Designing a minibinder for a conserved crenarchaeal protein

The binder covers a surface of β-strands, where hydrophobic and aromatic side chains lie among polar and charged ones. This surface belongs to a conserved crenarchaeal protein from Sulfolobus acidocaldarius, shown here as what may be a single domain. All structures and effects come from computed predictions of the interface, and none is measured.

Target sequence: MSQLYLSQILKLEEKGVRMSEKVKPIYASGVFTFSRNGKVTQYTIFYYEDPENYYASLNKSSLDLELKNIKSNLQYFLDQETILINGEKSRARVIWAKLGLIKVDLPFVEFIITFRGRLRRGSNEYVNYYEEEEAEYPYEVTWVMPGRILDIKIHGQVTINKNIVYVKVNRGTKVGGEEKITFFI

Starting binder, a helical design of 67 residues: SRKERLLRRFQRIAEDSDEWSPQERQRFLLVVFNNNFALQDFIIEKLEEDPGISLKEIVEQYAKKIQ

The two are predicted to dock like this:
Amino acid sequence: MSQLYLSQILKLEEKGVRMSEKVKPIYASGVFTFSRNGKVTQYTIFYYEDPENYYASLNKSSLDLELKNIKSNLQYFLDQETILINGEKSRARVIWAKLGLIKVDLPFVEFIITFRGRLRRGSNEYVNYYEEEEAEYPYEVTWVMPGRILDIKIHGQVTINKNIVYVKVNRGTKVGGEEKITFFI
Amino acid sequence: SRKERLLRRFQRIAEDSDEWSPQERQRFLLVVFNNNFALQDFIIEKLEEDPGISLKEIVEQYAKKIQ
Repeated sequence: MSQLYLSQILKLEEKGVRMSEKVKPIYASGVFTFSRNGKVTQYTIFYYEDPENYYASLNKSSLDLELKNIKSNLQYFLDQETILINGEKSRARVIWAKLGLIKVDLPFVEFIITFRGRLRRGSNEYVNYYEEEEAEYPYEVTWVMPGRILDIKIHGQVTINKNIVYVKVNRGTKVGGEEKITFFI
Repeated sequence: SRKERLLRRFQRIAEDSDEWSPQERQRFLLVVFNNNFALQDFIIEKLEEDPGISLKEIVEQYAKKIQ
């Protein structure tokens, strides 16, 4: 799943405000958890620099509208990706989003995203197709699979420990195309 | 009892969660999503029903449910 949507989810034209144009992504951290029943839950945090404190200055009603738009924008970009579990398409849905502040110039957005597929005993395959891009910021992803890892094709620096895959992507890394995890239940 | 210890743990988690950084919240959710599928499903259900609900409120409700 592409982590390069961060700036785009904030910059959609309905905002057109100079403050949103100066908000820049700086880091992302995501976790995917695959349950044996085929439910997949992703929890992802996007971190930004906001030198003019745009998000800190929003009142509650403006913040609520902003979150609705951010959630819809992420859903739009996720719908451009293809997710296959054992060859069958699955649709990722953004079920929750929250915006917060580490400090006035360092906002973050949290998401919970779900999708599901049919798993079987033995060999299973998760595939994600998304547009090839160059990473504009560093990010990390953790995958907790419901069985041992048989094979992995994911861009970045990959570390595997039993059923856990950790990937770190540096700025400038070419990502996208086909990513795949094969695991055994 | 093990049930009483579990309930006290959830009560402490609920009270502390309002002060968590996003990294602390992510760490908690990683542990839950990997080890406690009942709580995972409960969290997802509550967030879908009421996106404004806090993690504190969710964990408090879960603790009452398993009492």

Every substitution is in the binder and is judged against the parent, the best design so far.

1. Is the R25→M, L47→S variant a weaker or stronger partner for the target? Much weaker, the prediction suggests. In the parent, R25 on helix 2 forms a salt bridge with the target's E110, despite the like charge of target K98 nearby, and L47 on helix 3 rests on target W96. The variant has no reliable placement. Losing the charge, the hydrophobic bulk or both could explain this.

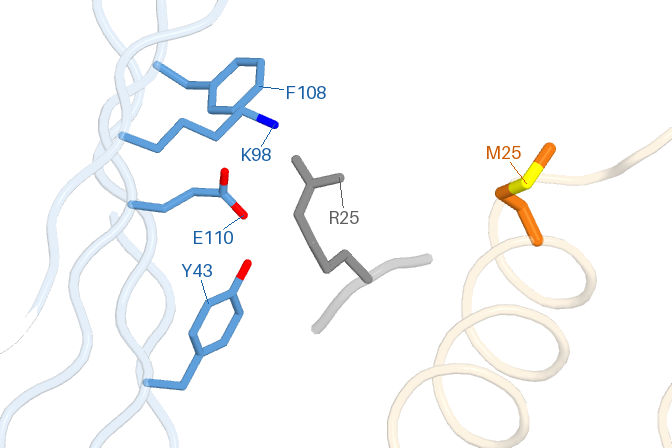
R25→M, overlaid on the parent's pose near target Y43, K98, F108 and E110, with the old side chain gray, the new one orange and target residues blue. Here and below, any dashes link polar atoms that lie close in one sampled model; the discussion ignores those that don't recur across predictions.

2. Does Q23→E with L29→F lose or gain affinity? It gains predicted affinity and becomes the parent. On helix 2, E23 keeps the hydrogen bond to target Y47 and now also packs against it. The larger F29 retains target Y43 and reaches I112. Elsewhere, binder E48 gains a salt bridge to target R93, and binder Q26 a hydrogen bond to the target's Y43 backbone. A closer fit seems likely, though neither substitution can be credited alone.

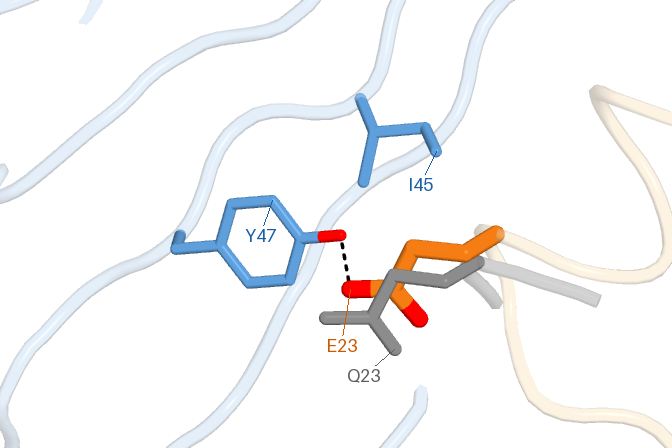
Q23→E beside target I45 and Y47.

3. Would P22→I with F29→V make binding worse or better? Far worse, by prediction. P22 on helix 2 nestles among the target's I45, I102, F108 and E110, while F29 covers target Y43 and I112. The variant cannot be placed with confidence. Isoleucine may fit poorly where the compact proline sits, and valine may be too short to replace a ring.

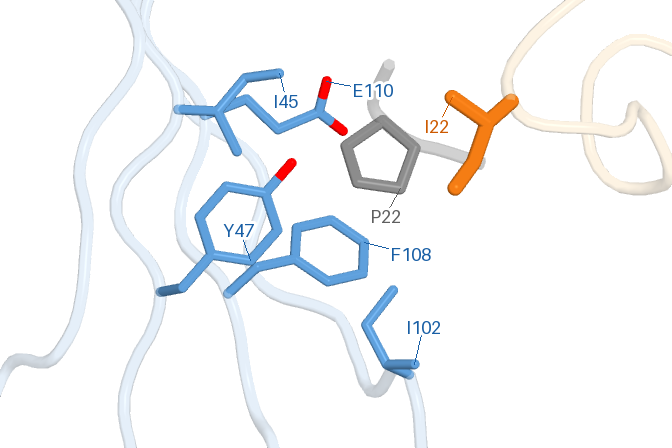
P22→I, overlaid on the parent's pose near target I45, I102, F108 and E110.

4. What do D41→E and I44→M do to complex formation? They are predicted to leave it about the same, so the parent stays. On helix 3, E41 preserves the salt bridge to target K39 and adds packing against it. M44 still touches target T41 and I95, trading T114 for I112. Keeping the charge and hydrophobic character seems to allow some freedom in shape.

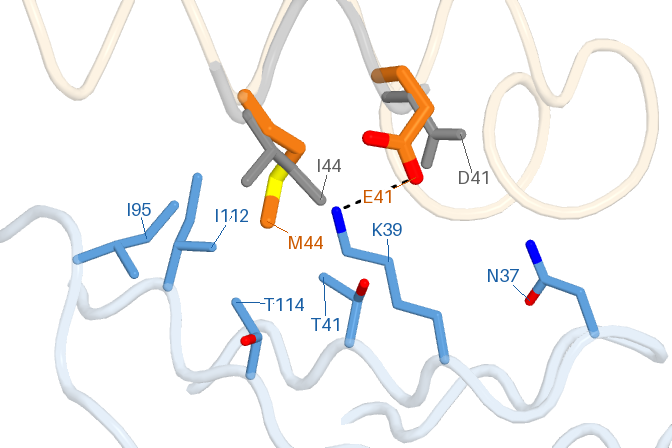
I44→M and D41→E near target K39, T41, I95, I112 and T114.

5. Is the I13→L, F42→Y variant a stronger binder than the parent? Yes, it is predicted to be stronger, and both substitutions are kept. Neither position, on helices 1 and 3 respectively, touches the target steadily before or after, and binder Q40 even loses its hydrogen bond to target T41. The contacts do not explain the gain, which might arise within the binder's own fold.

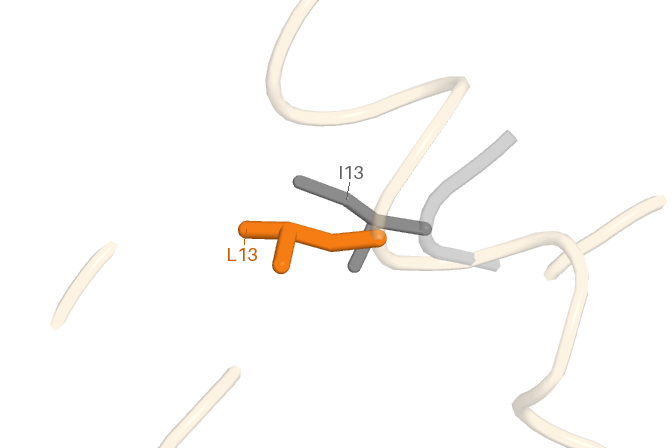
I13→L, with no target residue close enough to draw.

6. Do R25→K and F33→L make a weaker or stronger partner? A much weaker one, as modelled. R25 lies against target K98 and pairs with E110, while F33 on helix 2 spreads over the target's T33, F34 and S35. No dependable complex emerges for the variant. Lysine keeps the charge and leucine the hydrophobicity, so arginine's reach or the flat ring may matter.

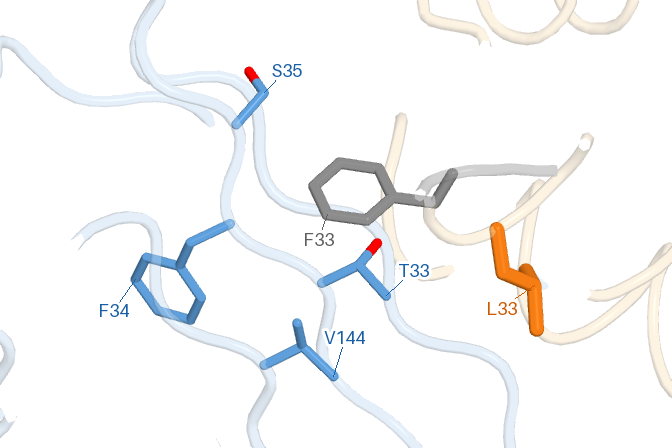
F33→L, overlaid on the parent's pose near target T33, F34, S35 and V144.

7. Is affinity lost or gained with Q26→M and E48→R? A great deal is lost in the prediction. Q26 hydrogen-bonds to the target's S29 side chain and to the backbone at S29 and Y43. Methionine still packs there but makes none of these bonds. On helix 3, R48 gives up the salt bridge to target R93 and only grazes I95 and T114. Binder L30 and N34 gain packing, which apparently cannot offset the lost polar pairings.

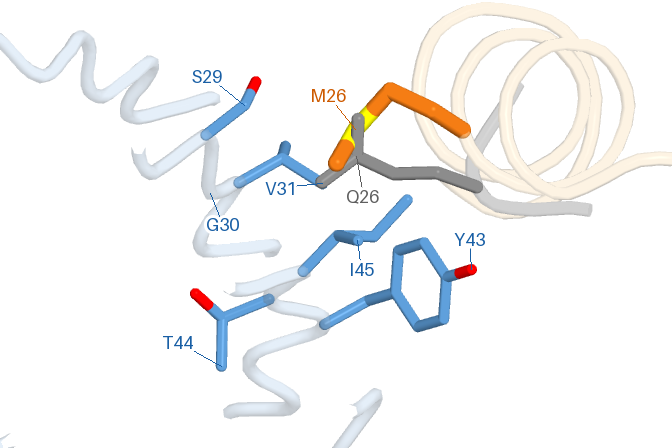
Q26→M beside target S29, V31, Y43 and I45.

8. Hypothetically, would P22→R with I44→A worsen or improve binding? It is expected to worsen it greatly, and the variant's position is uncertain. Arginine brings a long, charged side chain to proline's hydrophobic site at target I45, I102 and F108. Alanine removes most of the bulk that meets target T41 and I95. Either could be responsible.

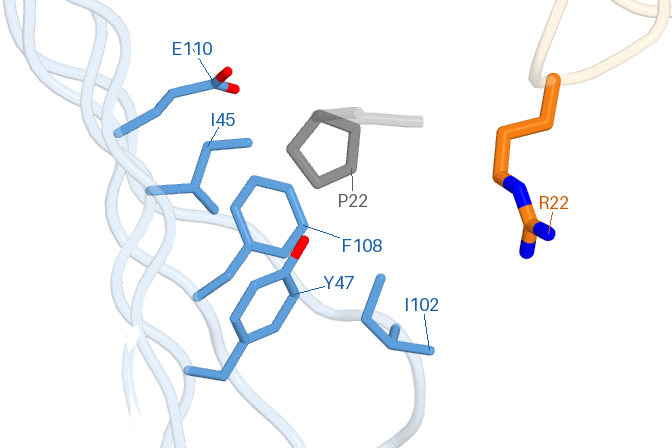
P22→R, overlaid on the parent's pose near target I45, I102 and F108.

9. How does D50→N affect complex formation? It is predicted to favour it, and this variant becomes the parent. Neither side chain makes lasting contact with the target from this loop. Elsewhere, binder P22 gains packing on target E110, and binder L30 on target V31. Removing the charge may help indirectly, but the contacts do not show how.

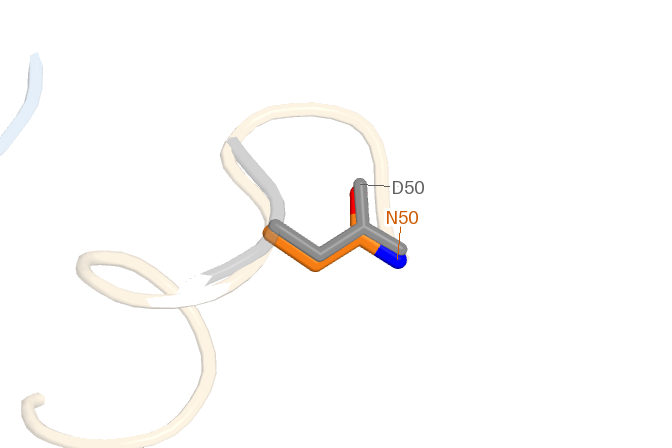
D50→N, with no target residue close enough to draw.

10. Does the Q11→K variant bind more strongly than the parent? No, it is predicted to bind far more weakly. Q11 on helix 1 has no steady partner on the target, yet the variant finds no convincing placement. The added positive charge may matter, though the contacts offer no explanation.

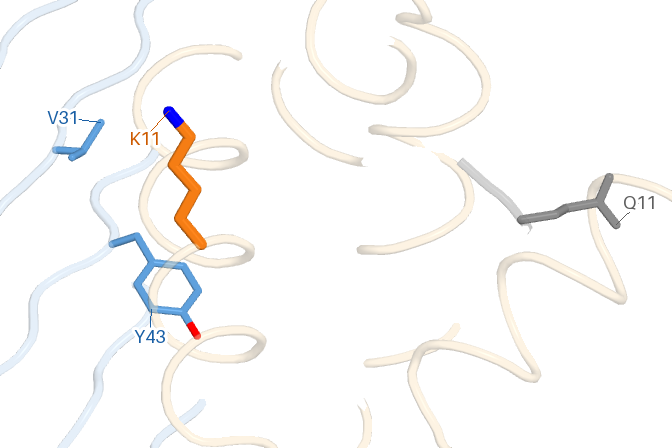
Q11→K, overlaid on the parent's pose near target V31 and Y43.

11. Is the N36→F variant a weaker or stronger partner? Much weaker, it appears from the model, which cannot settle on a complex. N36 lies in the loop between helices 2 and 3, without steady target contact. Asparagine often supports turns, so a bulky ring might disturb how these helices are presented.

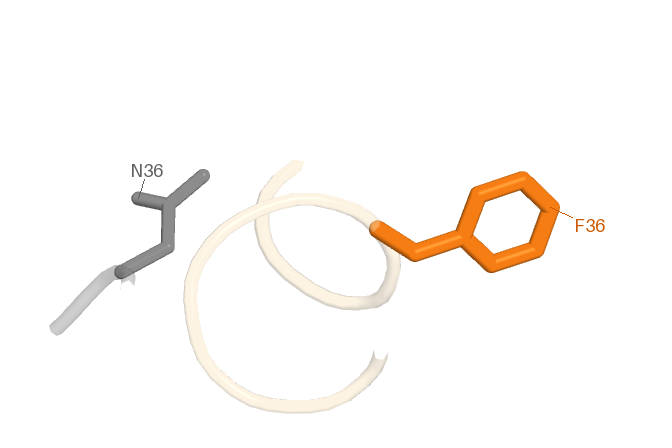
N36→F, overlaid on the parent's pose, with no target residue close enough to draw.

12. Does F29→L with A38→P lose or gain affinity? It loses much of its predicted affinity. L29 keeps target Y43 but no longer reaches T41, while position 38 on helix 3 has no steady contact either way. The binder shifts: its K3 and L6 meet target V104, and its Q26 loses the hydrogen bonds to the target backbone. This trial cannot separate the two substitutions.

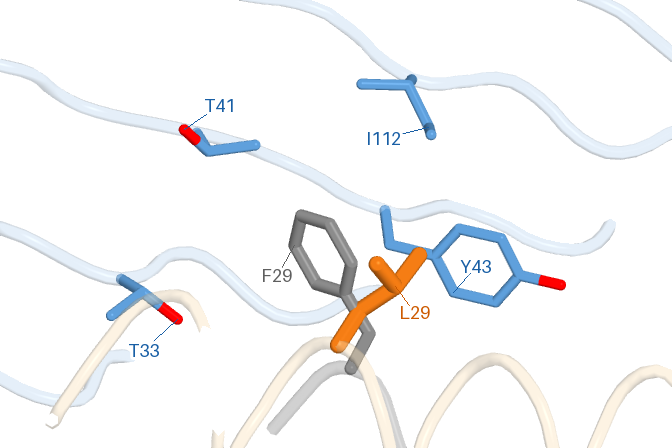
F29→L near target T33, T41, Y43 and I112.

13. Would E23→R make this binder worse or better? Worse, according to the prediction. Arginine gives up the hydrogen bond and packing with target Y47, instead forming a hydrogen bond to target S29 and a salt bridge to E140. Binder F29 also loses target T41, and binder Q40 its hydrogen bond to target T33. The new pairings seem worth less than those they replace.

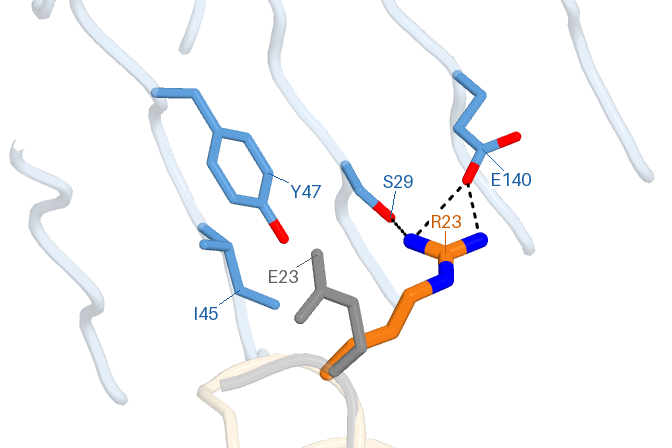
E23→R among target S29, I45, Y47 and E140.

14. What does A38→P alone do to complex formation? It is predicted to disfavour it strongly, leaving no trustworthy pose. A38 has no steady target contact, but proline restricts the backbone and lacks an amide hydrogen, so it may distort helix 3. It could therefore account for the loss in trial 12 without any contribution from F29→L.

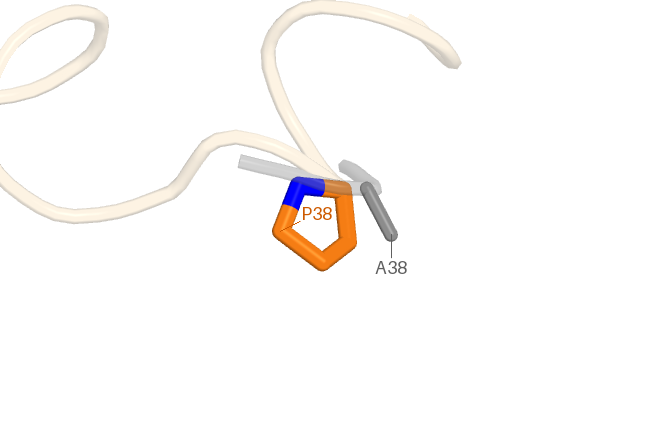
A38→P, with no target residue close enough to draw.

15. Is the E23→A, D41→S variant a stronger binder than the parent? No, it is modelled as weaker. A23 loses the hydrogen bond to target Y47 and merely brushes it and I45. S41 scarcely reaches target K39 and cannot form a salt bridge. Both side chains seem too short for their partners, though their separate costs are unknown.

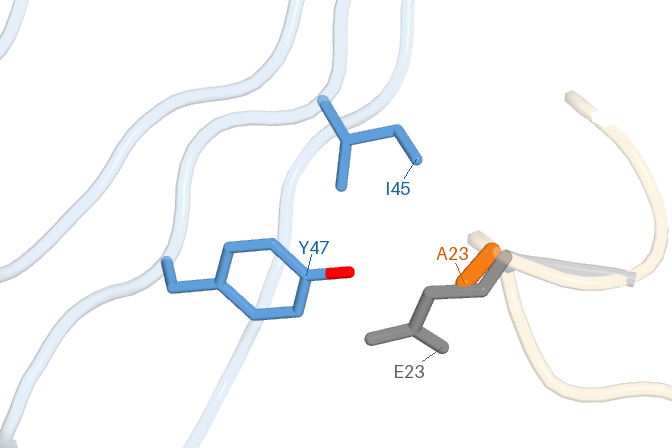
E23→A beside target I45 and Y47.

16. Do E23→Q and Q26→V make a weaker or stronger partner? A far weaker one, in the prediction, with no secure placement. Glutamine at 23 hydrogen-bonds to target Y47 in the starting design, so suspicion falls mainly on V26. Like methionine, valine cannot reproduce the side-chain hydrogen bonds to target S29 and Y43, although no trial changes position 26 alone.

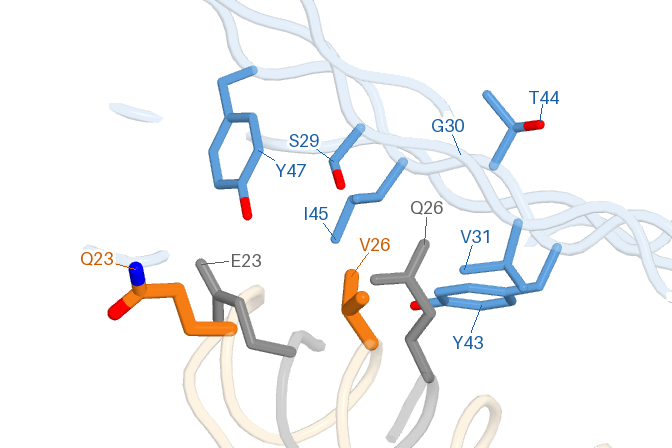
Q26→V and E23→Q, overlaid near target S29, V31, Y43, I45 and Y47.

The best design comes from trial 9 and carries I13→L, Q23→E, L29→F, F42→Y and D50→N. Its interface is confidently modelled, and its predicted binding is far better than that of the start.

Final binder: SRKERLLRRFQRLAEDSDEWSPEERQRFFLVVFNNNFALQDYIIEKLEENPGISLKEIVEQYAKKIQ

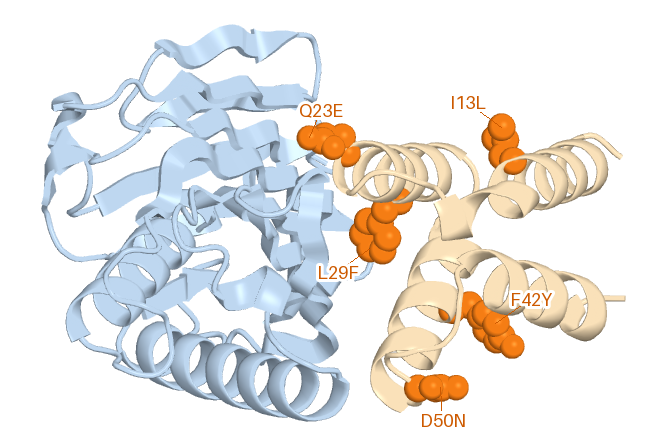
The final complex, with the target pale blue, the binder pale orange and side chains that differ from the start as orange spheres.

On helix 2, the predictions favour a compact proline at 22 against the target's I45, I102 and F108, glutamate at 23 for target Y47, and arginine at 25 for target E110. They favour glutamine at 26, bonding to target S29 and the Y43 backbone. Aromatic rings suit 29, over target T41 and Y43, and 33, over target T33, F34, S35 and V144.

On helix 3, they favour acids at 41 and 48 for the target's K39 and R93, and sizeable hydrophobic side chains at 44 and 47 for target I95 and W96. Much of this evidence comes from paired substitutions, so individual contributions remain uncertain.

Away from direct contact, the predictions favour N50 and the L13, Y42 pair. They argue against lysine at 11, arginine at 23, phenylalanine at 36 and proline at 38, and more tentatively against shrinking the packing side chains or replacing Q26 with a nonpolar residue.